Interviewer: What surface does this minibinder cover?

Designer: A stretch of strands, loops and helices on YesU, an uncharacterized Bacillus subtilis protein, where nonpolar side chains lie among charged ones. All structures and outcomes here come from computational prediction, not measurement.

Interviewer: The target's sequence is: MYKEGACLYRNPLRSKSDVKDWRMEGGGQISFDDHSLHLSHVQDEAHFVFWCPETFPDGIIVTWDFSPIEQPGLCMLFFAAAGIRGEDLFDPSLRKRTGTYPEYHSGDINALHLSYFRRKYAEERAFRTCNLRKSRGFHLAAMGADPLPSPDDADSPYRMKLIKDKGYVHFSINGLPILEWMDDGSTYGPVLTKGKIGFRQMAPMKAVYRDFAVHQAVRR

The starting binder is: MRIMKMKTMENYVILLEVETGETKEIPLSKDLTLIKIAIEIHKQGYKIEPLFSKEDKEIVREEGD

Predicted starting complex, target first:
Amino acid sequence: MYKEGACLYRNPLRSKSDVKDWRMEGGGQISFDDHSLHLSHVQDEAHFVFWCPETFPDGIIVTWDFSPIEQPGLCMLFFAAAGIRGEDLFDPSLRKRTGTYPEYHSGDINALHLSYFRRKYAEERAFRTCNLRKSRGFHLAAMGADPLPSPDDADSPYRMKLIKDKGYVHFSINGLPILEWMDDGSTYGPVLTKGKIGFRQMAPMKAVYRDFAVHQAVRR
Amino acid sequence: MRIMKMKTMENYVILLEVETGETKEIPLSKDLTLIKIAIEIHKQGYKIEPLFSKEDKEIVREEGD
Repeated sequence: MYKEGACLYRNPLRSKSDVKDWRMEGGGQISFDDHSLHLSHVQDEAHFVFWCPETFPDGIIVTWDFSPIEQPGLCMLFFAAAGIRGEDLFDPSLRKRTGTYPEYHSGDINALHLSYFRRKYAEERAFRTCNLRKSRGFHLAAMGADPLPSPDDADSPYRMKLIKDKGYVHFSINGLPILEWMDDGSTYGPVLTKGKIGFRQMAPMKAVYRDFAVHQAVRR
Repeated sequence: MRIMKMKTMENYVILLEVETGETKEIPLSKDLTLIKIAIEIHKQGYKIEPLFSKEDKEIVREEGD
């Protein structure tokens, strides 16, 4: 269906210099070990979003390697993030964000976000799903079965792949399709297009990330 | 398209083959993880979807992911 076109951004996530311009919102803690980005938290309940500074166009394929290290917690990828009036996400006119979740879904920005490794609460009420949501408005757009094991059973890394092209969204892990959605541009408002990409974690989980890349999405 | 619905429990997965209504439970371990099972099911030509009750779906909608 889709193949990777031109490389728009590549970041191996191997050292502090690779993320020197990335923006931390909230209580995330960055460290590097074995040439890999480790994201954790500065204290209990210190949730965060760690943003790539690049603003990406529509029609992209996003890939990264993910390794869960500690649970409980929850991971998200925010994408197509921008101010609700089209502002650059880092525009100083936007309200300061502190990693508090409602700021990202009910504030002054639009974004899509994908959740995975949803293990924050001790009760397994969610039955290990991946969710796709569209904001502003916190709309639940799609759900998929989350196939990721516990950290103790993980055979890391897992290759995460997200396709975003106009209304179309597709997410896979190690080539396994997880969820898919077609935004009609009306039910939950206009289709989101350009914007930034960020990694969110909810404490106290820890995870390792490598080989973040964004390519042009080319329809076959 | 053939659909397999999956519900992951702590130590096993419940599979429901939608066309036949057949169910099975497969134990999970370090050597046989959900993603390995799911990839094999996908190779057999199934689309994989979550298996939810109505109550499960409402819980997922209300959690702060």

The first candidate is A38F, in the binder's first helix, where Ala38 touches target Leu176. What happens?

Designer: It ranks about the same, so the start remains the current lead. The ring adds target Pro147, but the pose shifts and binder Phe52 loses its contacts, perhaps cancelling the gain.

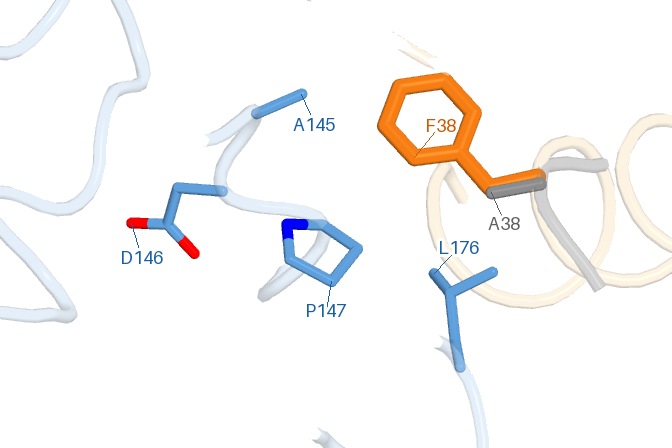
A38F, with the old side chain gray, the new one orange, and target Ala145, Asp146, Pro147 and Leu176 blue. Here and below, any dashes link polar atoms that lie close in one sampled model; the text goes by what most predictions agree on, which may be fewer bonds.

Interviewer: And A38M, at that same alanine?

Designer: Predicted binding is essentially unchanged. Methionine adds target Ala145 and Pro147, while binder Ile35 loses its backbone hydrogen bond. Extra bulk here seems only to trade contacts.

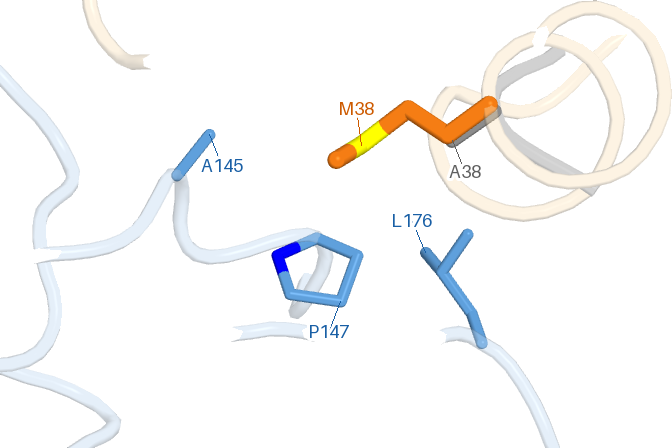
A38M beside target Ala145, Pro147 and Leu176.

Interviewer: What about S29K, I35Y and R61E? Loop residue Ser29 grazes target Asp153. First-helix Ile35 bonds to target Pro147, backbone to backbone, and touches Tyr158, Ile173 and Asn174. Second-helix Arg61 meets target Arg133 and Leu140.

Designer: This is expected to be a far weaker binder. Lys29 has no steady partner, Tyr35 loses target Ile173, and Glu61 loses the backbone hydrogen bond to target Arg133. Tyrosine's bulk may drive the accompanying pose shift, but no substitution is isolated.

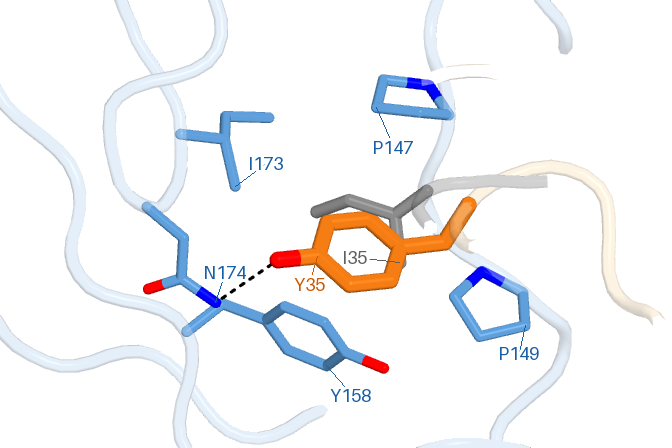
I35Y among target Pro147, Tyr158, Ile173 and Asn174.

Interviewer: Suppose R61E comes with I35L and D65E, where the terminal Asp65 brushes target Tyr101?

Designer: That ranks worse. Glu65 gains a salt bridge to target Arg200 and Glu61 keeps its backbone bond, but Leu35 loses the bond to target Pro147 and binder Phe52 disengages. Those losses may outweigh the gain.

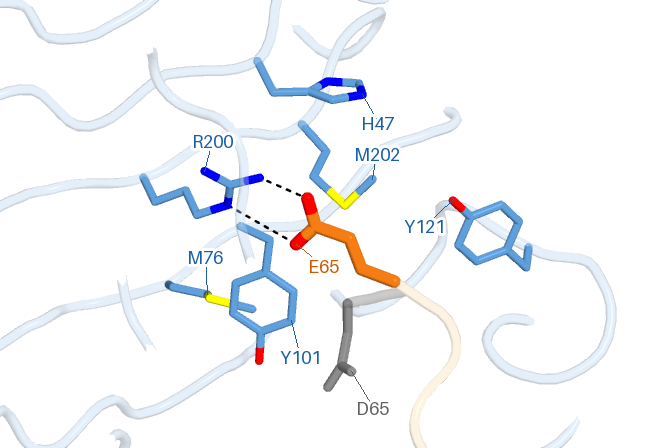
D65E near target Tyr101, Arg200 and Met202, with the old binder overlaid on the new pose.

Interviewer: And I35L with S29N and F52L? Loop residue Phe52 rests against target Thr129 and Met143.

Designer: The modelled interaction gets stronger, making this the current lead. Leu35 keeps the backbone bond here and adds target Leu176, Leu52 meets target Phe127 and Met143, and Asn29 stays peripheral. Better nonpolar fit is plausible, though credit belongs to the set.

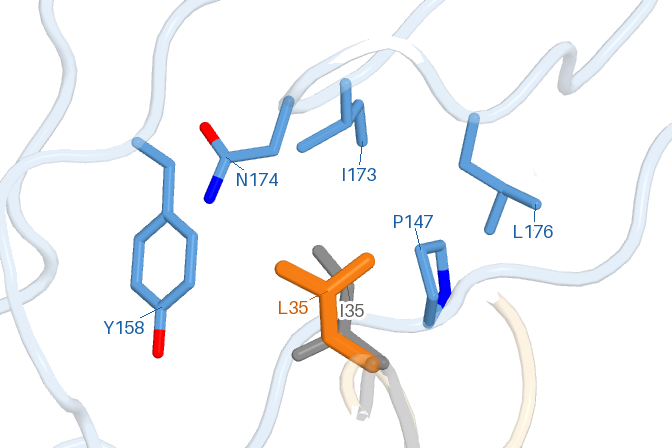
I35L among target Pro147, Tyr158, Asn174 and Leu176.

Interviewer: What does L34E do? Leu34, in the first helix, touches target Pro147.

Designer: It is predicted to strengthen binding and is carried forward. Glu34 retains that contact, adds target Pro149 and forms a salt bridge with target Arg128. It probably suits this spot because its carbon chain lies against the prolines while its charge complements the arginine.

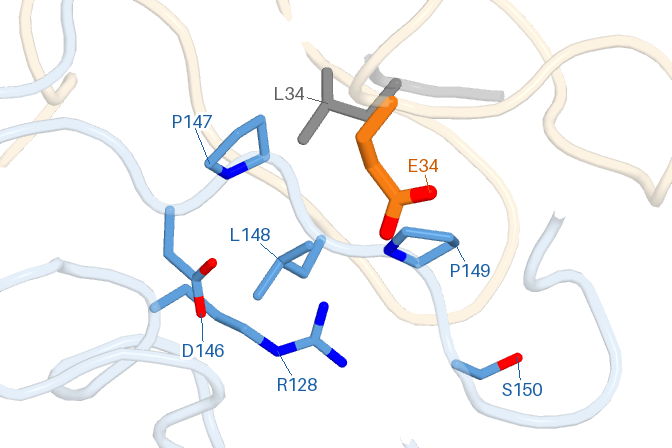
L34E beside target Arg128, Pro147 and Pro149.

Interviewer: How about H42V, P50W and D56R? First-helix His42 touches target Leu176 and Pro177, strand residue Pro50 covers target Thr129, Gly144 and Ala145, and second-helix Asp56 pairs with target Arg125.

Designer: The candidate ranks far worse. Val42 makes little contact, Trp50 moves toward target Leu176, and Arg56 sits near the like-charged target Arg133. The shifted binder loses backbone bonds to that arginine. Lost packing, crowding and repulsion could all contribute.

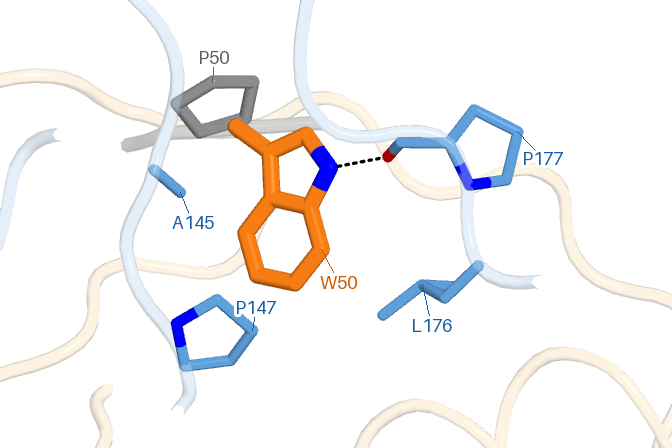
P50W near target Ala145, Pro147, Leu176 and Pro177, with the old binder overlaid on the new pose.

Interviewer: And K30H, at a loop lysine that skims target Asp152 and Asp153?

Designer: It ranks level with the current lead and is not kept. His30 makes a backbone hydrogen bond to target Asp153, but this edge apparently contributes little.

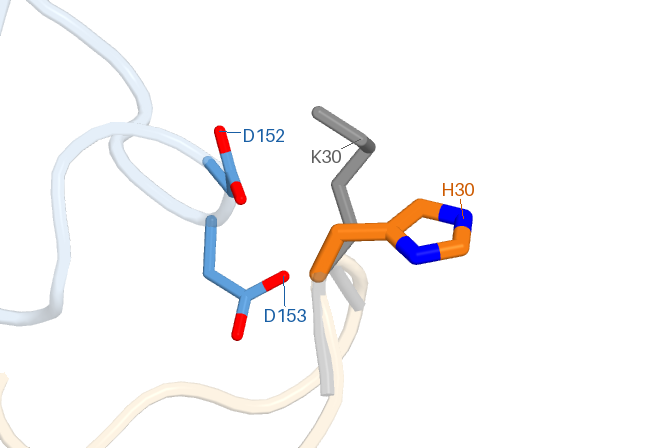
K30H beside target Asp152 and Asp153.

Interviewer: What of E34V, G64E and D65E? Glu34 pairs with target Arg128; in the binder's tail, Gly64 makes only glancing contacts and Asp65 touches target Tyr101.

Designer: Predicted binding holds steady, so the current lead stays. Val34 loses the salt bridge, while Glu64 hydrogen-bonds to target His105 and Glu65 pairs with target Arg133. The tail's gains may offset the loss.

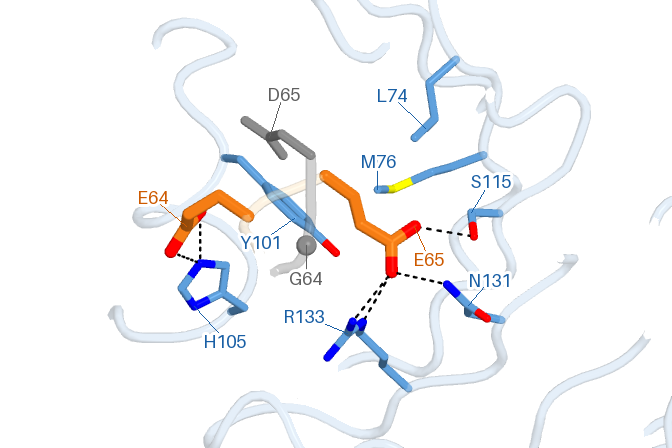
D65E and G64E near target Tyr101, His105, Asn131 and Arg133.

Interviewer: Next are K7Q, K30L and L35M. Strand residue Lys7 lies near target Arg125, Lys30 skims the target aspartates, and Leu35 sits by target Pro147 and Leu176.

Designer: The ranking hardly moves, and none is kept. Gln7 hydrogen-bonds to target Arg125's backbone, Leu30 touches target Asp153, and Met35 keeps its backbone bond while reaching target Ile173. The contacts don't explain why removing a like-charge pairing brings no net benefit.

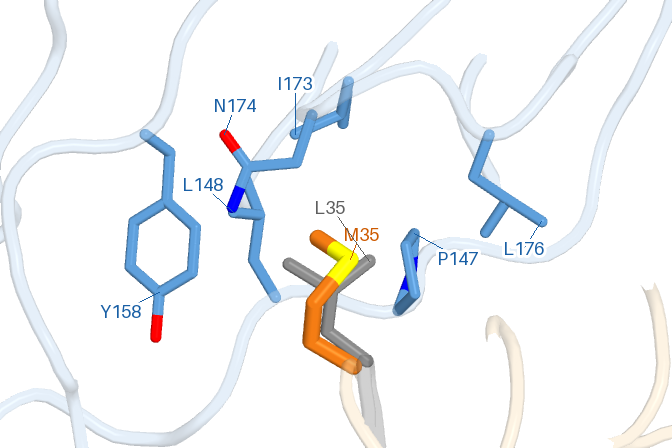
L35M among target Pro147, Tyr158 and Ile173.

Interviewer: And D56E, E62N and E63F, in and just beyond the second helix? Asp56 pairs with target Arg125, Glu62 has no steady partner, and Glu63's backbone bonds to target Arg133.

Designer: This ranks slightly better and becomes the current lead. Phe63 keeps that bond and lies against target Tyr121, Glu123 and Glu124. Glu56 touches target Phe127, while Asn62 makes little contact. Replacing an acid with a ring near target glutamates may help, though that change is not isolated.

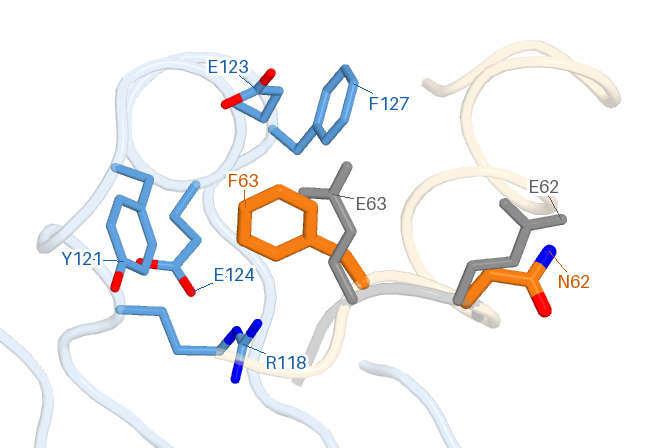
E63F and E62N near target Tyr121, Glu123 and Glu124.

Interviewer: What about V60L? Second-helix Val60 touches target Phe127 and Met143, and its backbone bonds to target Arg133.

Designer: The modelled interaction is about as strong, so valine stays. Leu60 adds target Thr129, but binder Phe63 slips off the target glutamates, suggesting an even trade.

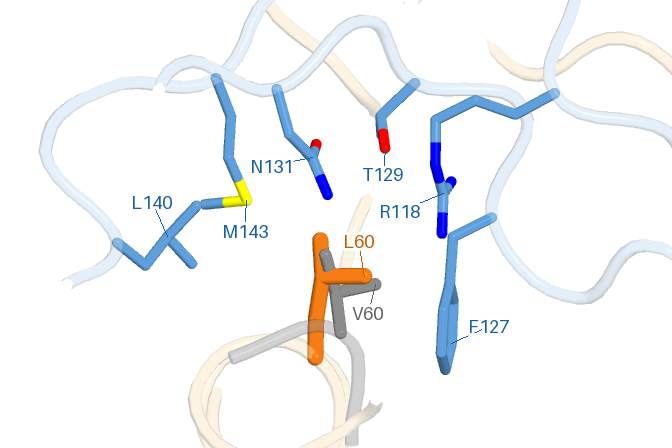
V60L beside target Phe127, Thr129 and Met143.

Interviewer: And T8E, L52S and F63R? Strand residue Thr8 touches target Arg128, Leu52 meets target Phe127, and Phe63 covers target Tyr121 and the nearby glutamates.

Designer: They are predicted to weaken binding greatly. The binder cannot be placed reliably, so its new contacts are unknown. Losing nonpolar side chains is one possible cause.

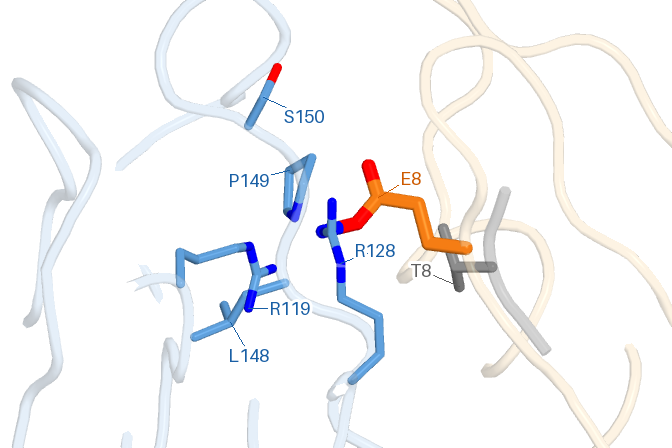
T8E with target Arg128, Leu148 and Pro149.

Interviewer: How does R61I fare, given Arg61's backbone bond to target Arg133 and contact with target Leu140?

Designer: It ranks about equally and is not adopted. Isoleucine preserves both interactions, suggesting that the positive charge is dispensable.

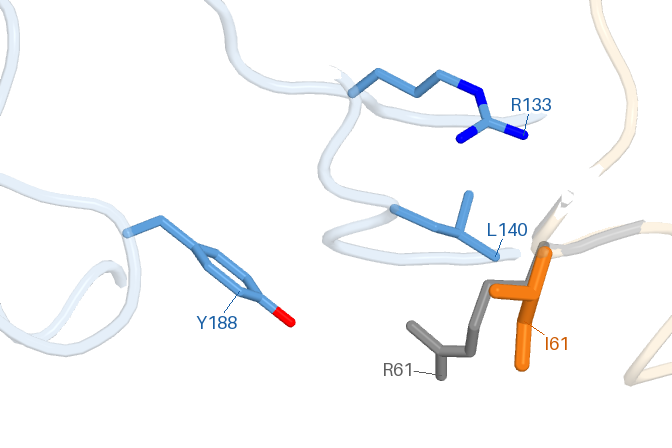
R61I beside target Arg133, Leu140 and Tyr188.

Interviewer: What about K30N, N62V and D65H? The old residues only brush the target, near its Asp153, Phe138 and Tyr101 respectively.

Designer: Expected binding is similar, and the current lead stands. Asn30 and Val62 remain peripheral. His65 nestles against target Leu74, Met76, Tyr101 and Met202, but binder Phe63 loses its backbone bond, possibly offsetting that.

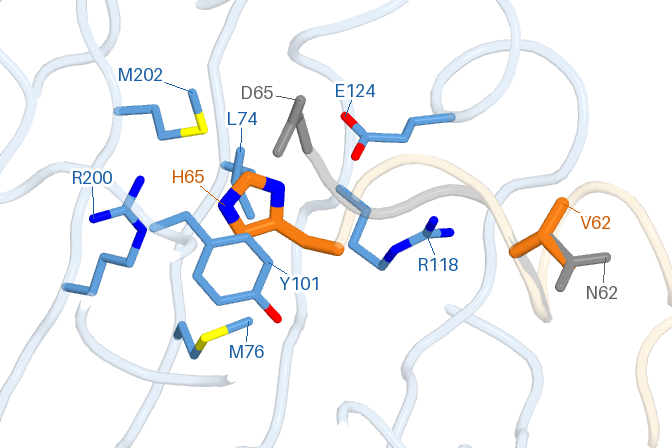
D65H and N62V near target Leu74, Met76, Tyr101 and Met202, with the old binder overlaid on the new pose.

Interviewer: And G64I, where the tail glycine grazes target Tyr101 and Phe138?

Designer: Predicted binding is much the same, so glycine stays. Ile64 only skims target Tyr121 and probably buries little surface.

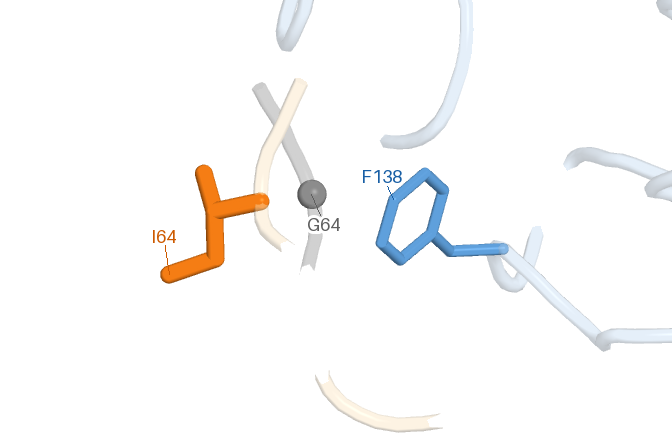
G64I with target Phe138.

Interviewer: What does I39Q do? First-helix Ile39 lightly touches target Asn174 and Leu176.

Designer: It ranks about the same and is not kept. Gln39 hydrogen-bonds to target Asn174's backbone, but contacts lost at binder Ala38 and Phe63 may balance that.

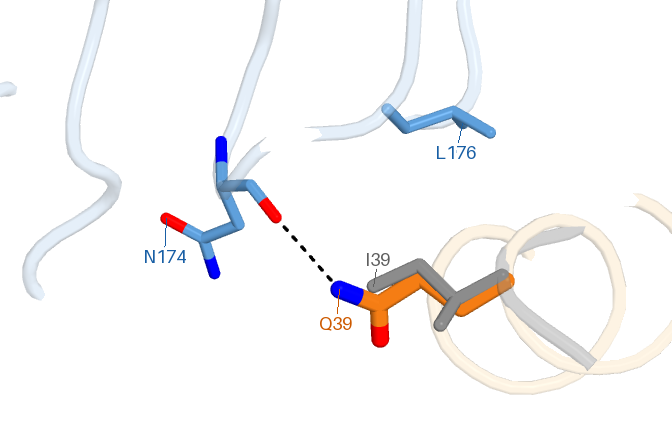
I39Q beside target Asn174 and Leu176.

Interviewer: Which candidate is best overall?

Designer: The one carrying S29N, L34E, I35L, F52L, D56E, E62N and E63F. It is expected to be a far stronger binder than the start, with a confidently predicted interface. Its sequence is: MRIMKMKTMENYVILLEVETGETKEIPLNKDLTELKIAIEIHKQGYKIEPLLSKEEKEIVRNFGD

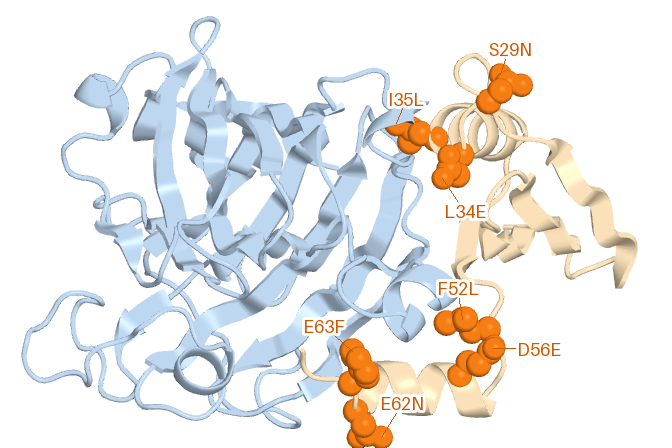
The final complex, with the target pale blue, the binder pale orange and the substituted side chains as orange spheres.

Interviewer: So what does this target want from a binder?

Designer: In the first helix, the predictions favor glutamate at position 34 facing target Arg128, the only gain traced to a single substitution. They favor leucine or a similar nonpolar chain at 35, with its backbone bonded to target Pro147. Alanine suffices at 38, and binder His42 covers target Leu176 and Pro177.

Further along, they favor a compact Pro50, with binder Leu52, Glu56, Ile59 and Val60 gathered around target Phe127. The backbones of binder residues 60, 61 and 63 bond to target Arg133, and a ring at 63 may add a little.

They disfavor the combinations that put bulky rings at 35 or 50, arginine at 56, glutamate at 61, or polar residues at both 52 and 63, though individual blame is uncertain. Extra contacts at position 30 or the tail's tip bring no clear predicted gain.